Sequence edits to an antibody Fv modelled against a FeoC-like transcriptional regulator

The target is a FeoC-like transcriptional regulator from Pseudomonadota, possibly a single domain of the full protein. The site is mostly helical, with some loop residues, and mixes nonpolar and charged side chains.

Target sequence: MILSRLSDTLRQQRRASLDDLATALQAAPEALEAMLATLERKGRVRRLPAGSSCGKSCCACDPKRLQIYEWIEPSGSIS

Starting Fv, the first current lead: VH: QVQLQQSGPELVKPGASVKISCKASGYTFTSYDMSWVKQRPGEGPEWIGRINLRYDEISSTGKFKDKATLTADKSSNTAYIHLSSLTSEDSAVYFCARAEVFIGLAYWGQGTTLTVSS VL: DIQMTQSPASLSASVGEAVTITCRLSENVFDFLAWYQQKQGKSPQLLVYRASSLAEGVPSRFSGSGSGTQFSLKINSLQPEDFGTYYCQHFIIYPFTFGGGTKLEIK

Co-folded model of the target and the binder:
Amino acid sequence: MILSRLSDTLRQQRRASLDDLATALQAAPEALEAMLATLERKGRVRRLPAGSSCGKSCCACDPKRLQIYEWIEPSGSIS
Amino acid sequence: QVQLQQSGPELVKPGASVKISCKASGYTFTSYDMSWVKQRPGEGPEWIGRINLRYDEISSTGKFKDKATLTADKSSNTAYIHLSSLTSEDSAVYFCARAEVFIGLAYWGQGTTLTVSS
Amino acid sequence: DIQMTQSPASLSASVGEAVTITCRLSENVFDFLAWYQQKQGKSPQLLVYRASSLAEGVPSRFSGSGSGTQFSLKINSLQPEDFGTYYCQHFIIYPFTFGGGTKLEIK
Repeated sequence: MILSRLSDTLRQQRRASLDDLATALQAAPEALEAMLATLERKGRVRRLPAGSSCGKSCCACDPKRLQIYEWIEPSGSIS
Repeated sequence: QVQLQQSGPELVKPGASVKISCKASGYTFTSYDMSWVKQRPGEGPEWIGRINLRYDEISSTGKFKDKATLTADKSSNTAYIHLSSLTSEDSAVYFCARAEVFIGLAYWGQGTTLTVSS
Repeated sequence: DIQMTQSPASLSASVGEAVTITCRLSENVFDFLAWYQQKQGKSPQLLVYRASSLAEGVPSRFSGSGSGTQFSLKINSLQPEDFGTYYCQHFIIYPFTFGGGTKLEIK
């Protein structure tokens, strides 16, 4: 349930910070980070480099909450 | 040493409001969420909600949405729960606890007994 | 909200015995589950976090296991100080609900 909601959210948004995902899913950021690691190992998401943006600005933010994740479209699905 | 010191017992009449405090010491206050838990006599704990003290974000159980307001004063390292429109169902011990998702609620206040009596 | 069912609701046992308490959840919480002990009139105390890790100072006779939707707390060789009430709690989505509790009494 939560893992599929996470996947659907990222697929729809294409890119989202951990913080944005936690707010959207009403889920603990640390729990989502573990799930995102699972999706990353399966090739479904990737972490974007530092300095990538989803429009949020916060000097005091926990760096992990600012980490941007990007949905990976299945290869061969796009023609 | 982490300590969470709560305000003393409260005896109030139905319809009143009360504000319970939880003063933190021994750690960086804004680095951890503060959770609040209700426990009626003879019952298990019930999670009310948490406040993220870095971002001032609140998440709470829906049944407490119109009952409880979570706030904090960062200059005094104190978290608060404000309970409104009190009824006898609000009589309980209220705990604050420092929340860490990877660990849970490792540090608890001593509890504040609220009695709502006509 | 995630429903949490503890069993048994109460349990009597003698010092030196082993007991197992279970927590079943309505949704997969992976290993984001904690166990607490509460003595009458006191605050709960964390025993186990992340399903199986012992909190600081907790004796090795306590052990947690499980993942997903079913978890267990085992207490080997019960001591007099182990009697009280035990609760599980998850930490995956808000609200972070508690189980209904298991009261462990001396036989």

All structures and outcomes are computed rather than measured, with the effect of each edit judged from a predicted complex. Residues are numbered sequentially along each chain, not by an antibody scheme.

1. Heavy-chain F102G removes a CDR-H3 ring that rests against target Glu30. The candidate ranks higher than the starting design and becomes the current lead. Gly102 only grazes Glu30, and heavy-chain Val101 loses contact with target Ala28. Since no contact is gained, the benefit may come from less crowding around the glutamate or a more flexible loop.

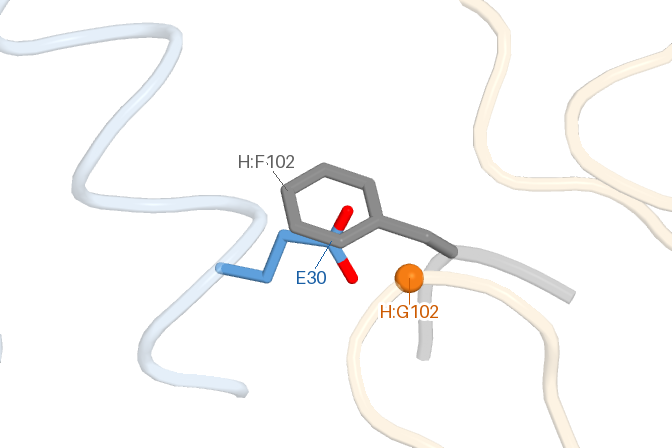
Heavy-chain F102G beside target Glu30, with the old side chain gray, the new one orange and target residues blue. In every panel, a dashed line is a polar contact in that particular model; some don't hold up in repeat predictions, and the text doesn't count them.

2. Heavy-chain Y55F takes the hydroxyl off a CDR-H2 tyrosine lying against target Cys61 and Arg65. The ranking is essentially unchanged, so Tyr55 stays. Phenylalanine keeps those contacts and also meets target Asp62, suggesting that the hydroxyl contributes little.

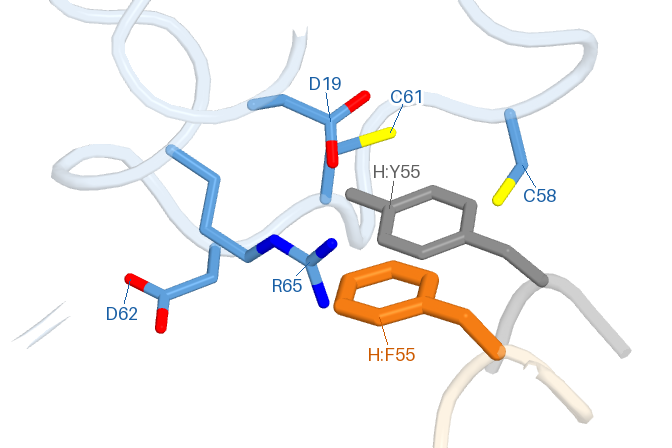
Heavy-chain Y55F with target Asp19, Cys58, Cys61, Asp62 and Arg65.

3. Light-chain F32Y adds a hydroxyl to the CDR-L1 ring that covers target Glu30, Ala31 and Ala34. This candidate ranks lower than the current lead and is set aside. Tyrosine retains only the Ala31 contact, perhaps because a polar tip fits poorly against the helix's small alanine side chains.

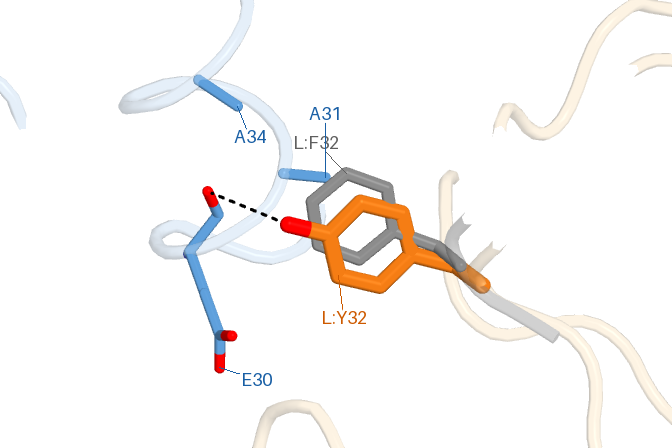
Light-chain F32Y with target Glu30, Ala31 and Ala34.

4. Light-chain F32K replaces the same ring, over target Glu30, Ala31 and Ala34, with a flexible cation. It ranks far lower, and Phe32 is retained. No reliable binding geometry emerges, although lysine could in principle pair with Glu30. Together with the tyrosine result, this suggests a need for a nonpolar surface here.

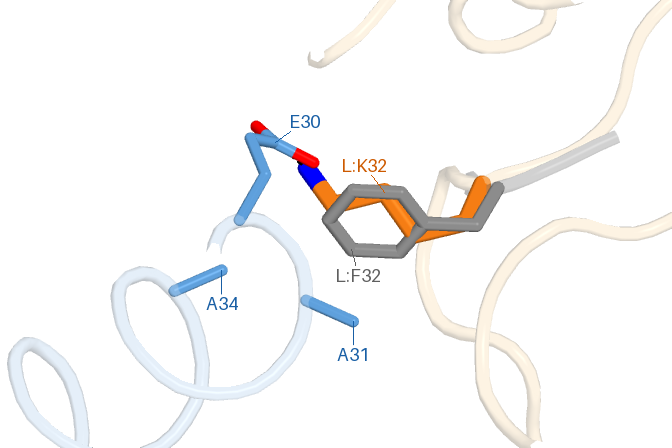
Light-chain F32K with target Glu30, Ala31 and Ala34.

5. Light-chain F96V shrinks a CDR-L3 residue that touches target Ala28. The result ranks below the current lead and is dropped. The placement of the Fv becomes uncertain, so new contacts cannot be assigned. Valine is also hydrophobic but may be too short to reach the alanine.

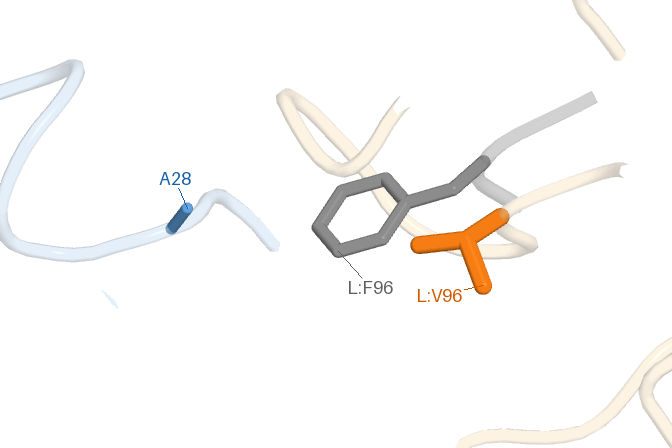
Light-chain F96V with target Ala28.

6. Heavy-chain N52Y enlarges a CDR-H2 residue that only brushes target Arg65. The candidate ranks level with the current lead and is not adopted. Tyrosine makes equally marginal contact, so the added ring apparently finds little to engage.

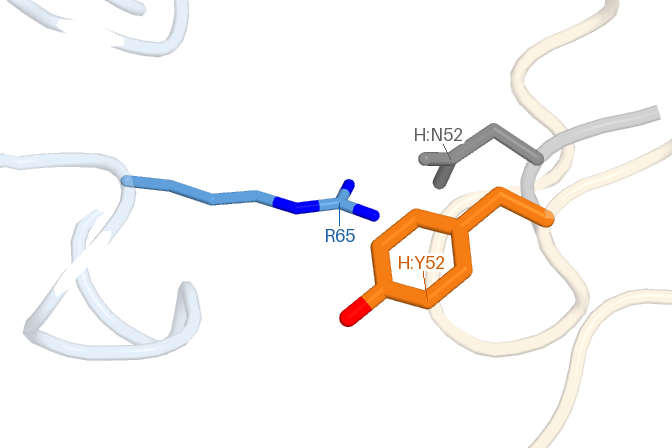
Heavy-chain N52Y with target Arg65.

7. Heavy-chain I103V trims a CDR-H3 residue with no consistent target contact. Its rank hardly moves, and Ile103 remains. Valine also makes no lasting contact, which probably explains why the lost methyl group matters so little.

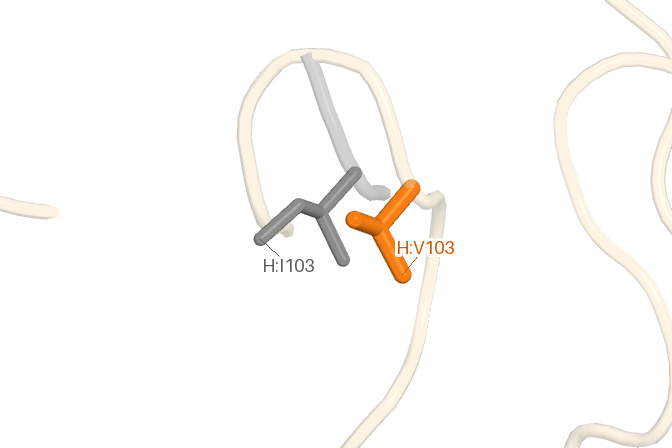
Heavy-chain I103V, with no target residue near enough to be drawn.

8. Light-chain Y94D puts an acid in place of a CDR-L3 tyrosine that lies on target Gln26 and Ala27 and forms a backbone-to-backbone hydrogen bond with Gln26. The design ranks far lower and is discarded. The complex can no longer be modelled with confidence. Aspartate has the same backbone groups, so the likely cause is lost ring packing, possibly worsened by burying a charge.

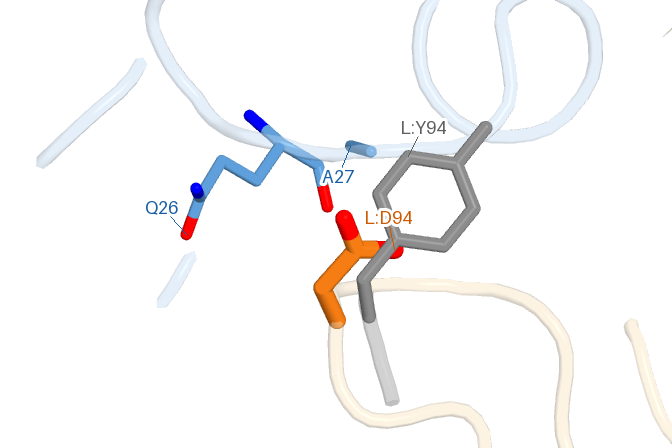
Light-chain Y94D with target Gln26 and Ala27.

9. Light-chain F30D introduces an acid where a CDR-L1 phenylalanine contacts target Met35. This edit ranks lower, leaving the current lead in place. The predicted arrangement is too uncertain to interpret, but a short carboxylate would be a poor partner for a nonpolar methionine.

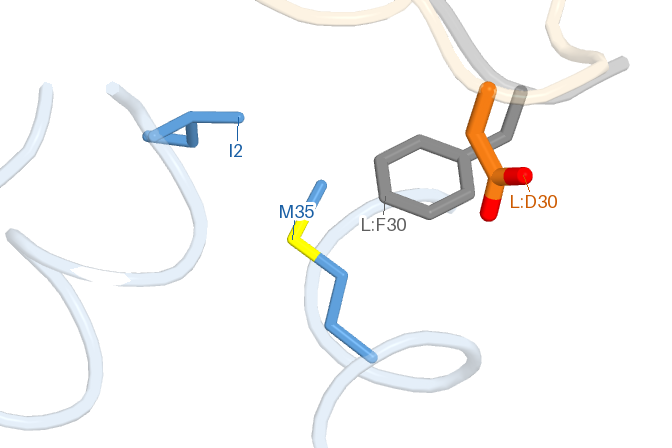
Light-chain F30D with target Ile2 and Met35.

10. Heavy-chain E57R reverses the charge of a CDR-H2 glutamate that forms a salt bridge with target Arg65 but sits near the like charge of target Asp19. The candidate ranks higher and takes over as the current lead, retaining F102G. Arg57 now pairs with Asp19 and lies against Arg65 despite their shared charge. Heavy-chain Arg50 gains a salt bridge to target Glu30, while heavy-chain Tyr55 exchanges its Arg65 contact for target Asp62. Matching Asp19 appears more useful than matching Arg65, although these neighbouring changes may contribute.

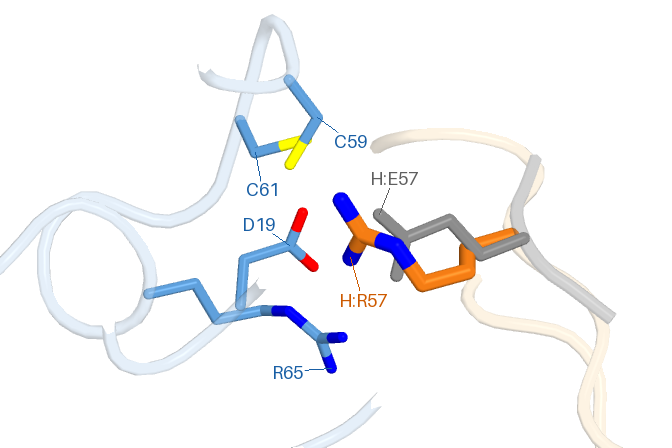
Heavy-chain E57R with target Asp19, Cys59, Cys61 and Arg65, the old binder overlaid on the new pose.

11. Heavy-chain R57K substitutes another cation for the arginine that pairs with target Asp19 and leans on target Arg65. The two rank about equally, and Arg57 is kept. Lysine preserves the salt bridge, leaves Arg65 and hydrogen-bonds to target Thr23. A positive charge facing Asp19 thus seems to be the feature that counts.

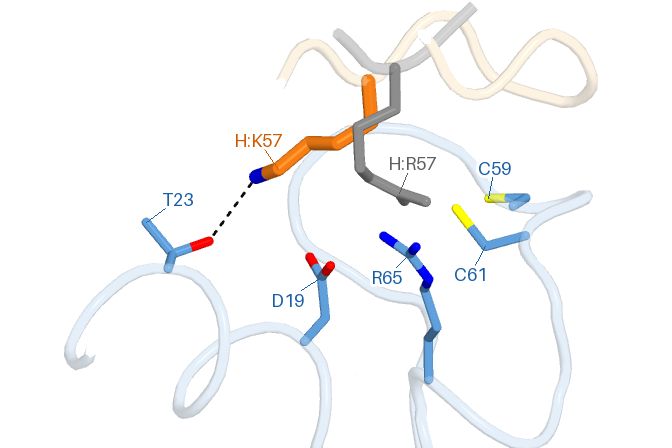
Heavy-chain R57K with target Asp19, Thr23, Cys59, Cys61 and Arg65.

12. Light-chain I92F enlarges a CDR-L3 residue that contacts target Ala31 and Met35 and hydrogen-bonds, backbone to backbone, with target Ala28. It ranks far below the current lead and is rejected. Phenylalanine keeps all of these interactions and also reaches target Ile2, so the contacts do not explain the drop. The ring may strain a tight fit.

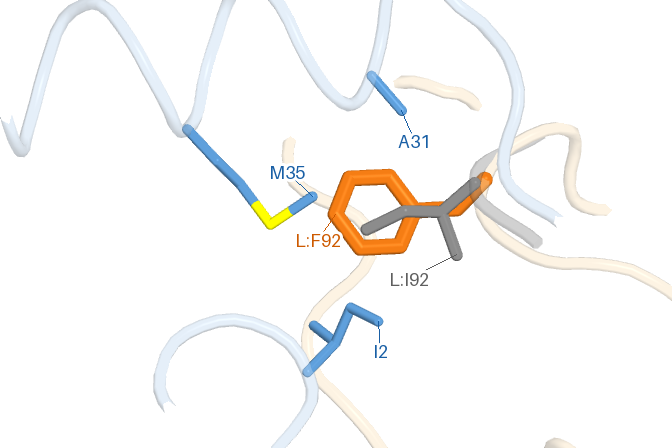
Light-chain I92F with target Ile2, Ala31 and Met35.

13. Light-chain Y94W places a larger ring at the position that rests on target Gln26 and Ala27. The candidate ranks lower, so Tyr94 stays. Tryptophan preserves the backbone hydrogen bond and packing with Gln26 but loses Ala27. Given the aspartate result, this spot seems to need a ring of about tyrosine's size.

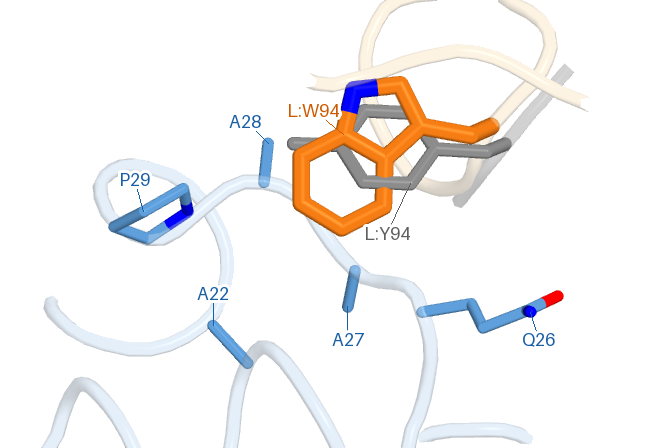
Light-chain Y94W with target Ala22, Gln26, Ala27, Ala28 and Pro29.

14. Light-chain I92L moves the branch point of the side chain that touches target Ala31 and Met35. This isomer ranks lower and is not carried forward. The backbone bond to target Ala28 survives, but the side-chain packing disappears and the Fv shifts. Heavy-chain Arg50 loses its salt bridge to target Glu30, and heavy-chain Tyr55 and Arg57 part from target Asp62 and Arg65, respectively. As phenylalanine also fares poorly, isoleucine's β-branched shape probably matters beyond its hydrophobicity.

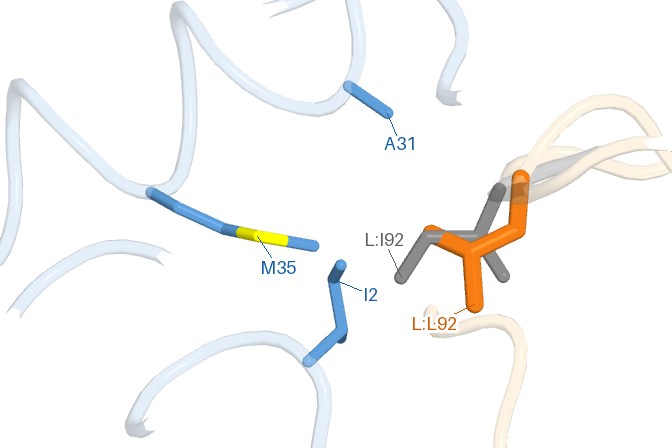
Light-chain I92L with target Ile2, Ala31 and Met35.

15. Heavy-chain R50D reverses the charge of the CDR-H2 arginine paired with target Glu30. The design ranks far lower, and the current lead stands. Aspartate makes no persistent target contact. The edit removes a salt bridge and probably adds repulsion toward the glutamate.

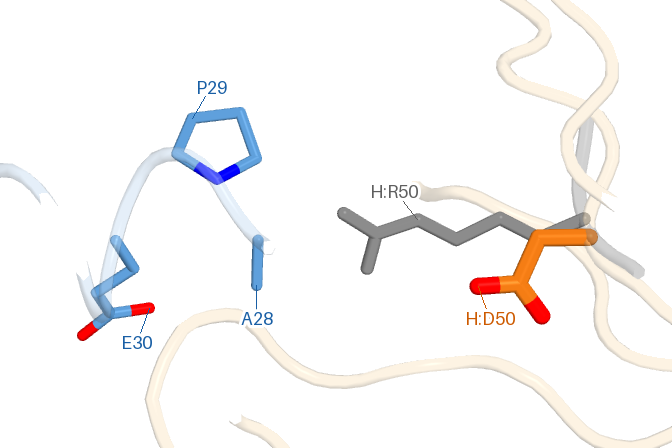
Heavy-chain R50D with target Ala28, Pro29 and Glu30.

16. Heavy-chain A99Y builds a large side chain onto a CDR-H3 position that has no regular contact with the target. Ranking higher, this candidate becomes the current lead, with F102G and E57R retained. Tyr99 reaches target Glu30, lying against it and forming a hydrogen bond. It likely helps by giving the carboxylate a donor that alanine cannot offer.

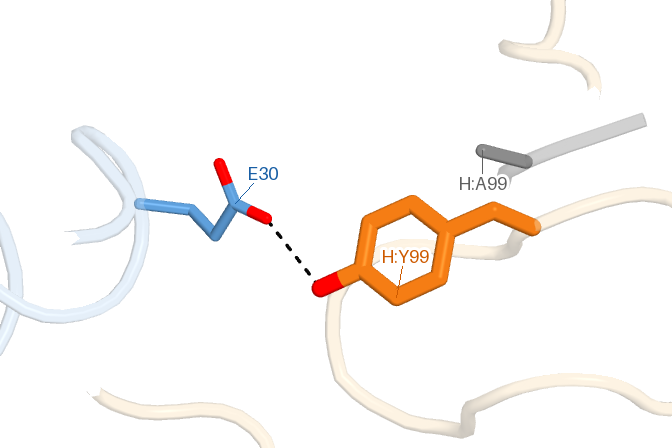
Heavy-chain A99Y with target Glu30.

17. Heavy-chain R50W exchanges the arginine that forms a salt bridge with target Glu30 for a bulky, neutral ring. It ranks lower and is not kept. Tryptophan finds no stable target contact. Light-chain Phe32 gains contact with Glu30, but heavy-chain Arg57 and light-chain Phe30 and Ile92 lose target Arg65, Leu3 and Ile2, respectively. Both replacements of Arg50 give up the salt bridge, which suggests that its positive charge is important.

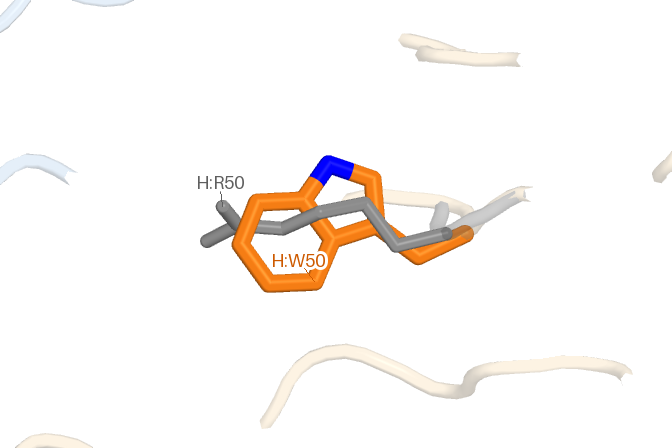
Heavy-chain R50W, the old binder overlaid on the new pose, with no target residue near enough to be drawn.

The best design overall carries heavy-chain E57R, A99Y and F102G, with the light chain unchanged. It ranks far higher than the starting Fv, and its interface is predicted with confidence.

Final sequence: VH: QVQLQQSGPELVKPGASVKISCKASGYTFTSYDMSWVKQRPGEGPEWIGRINLRYDRISSTGKFKDKATLTADKSSNTAYIHLSSLTSEDSAVYFCARYEVGIGLAYWGQGTTLTVSS VL: DIQMTQSPASLSASVGEAVTITCRLSENVFDFLAWYQQKQGKSPQLLVYRASSLAEGVPSRFSGSGSGTQFSLKINSLQPEDFGTYYCQHFIIYPFTFGGGTKLEIK

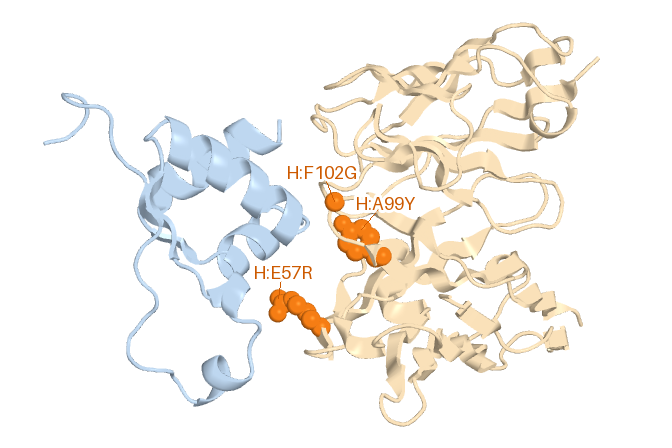
The whole final complex, with the target pale blue, the binder pale orange and side chains that differ from the start shown as orange spheres.

The predictions favor a heavy chain that complements the target's acidic residues. Target Glu30 is best served by a salt bridge from heavy-chain Arg50 and a hydrogen bond from heavy-chain Tyr99, with glycine preferred to phenylalanine at nearby position 102. Target Asp19 calls for arginine or lysine at heavy-chain position 57. Tyrosine and phenylalanine perform alike at heavy-chain position 55, by the target's Cys61 and Asp62, and the edits tried at heavy-chain positions 52 and 103 make little difference.

On the light chain, the predictions favor closely fitted hydrophobic and aromatic side chains. Light-chain Phe30 covers target Leu3 and Met35, Phe32 meets target Ala31, and Phe96 meets target Ala28. Light-chain Ile92 lies against target Ile2 and Met35, and Tyr94 against the target's Gln26 to Ala28; their backbones hydrogen-bond to Ala28 and Gln26, respectively. Ile93, between them, touches target Ile2 and Ala27 but is untested. The changes to avoid are acids at heavy-chain 50 and 57, tryptophan at heavy-chain 50, charges at light-chain 30, 32 and 94, a hydroxyl at light-chain 32, and changes of size or branching at light-chain 92, 94 and 96.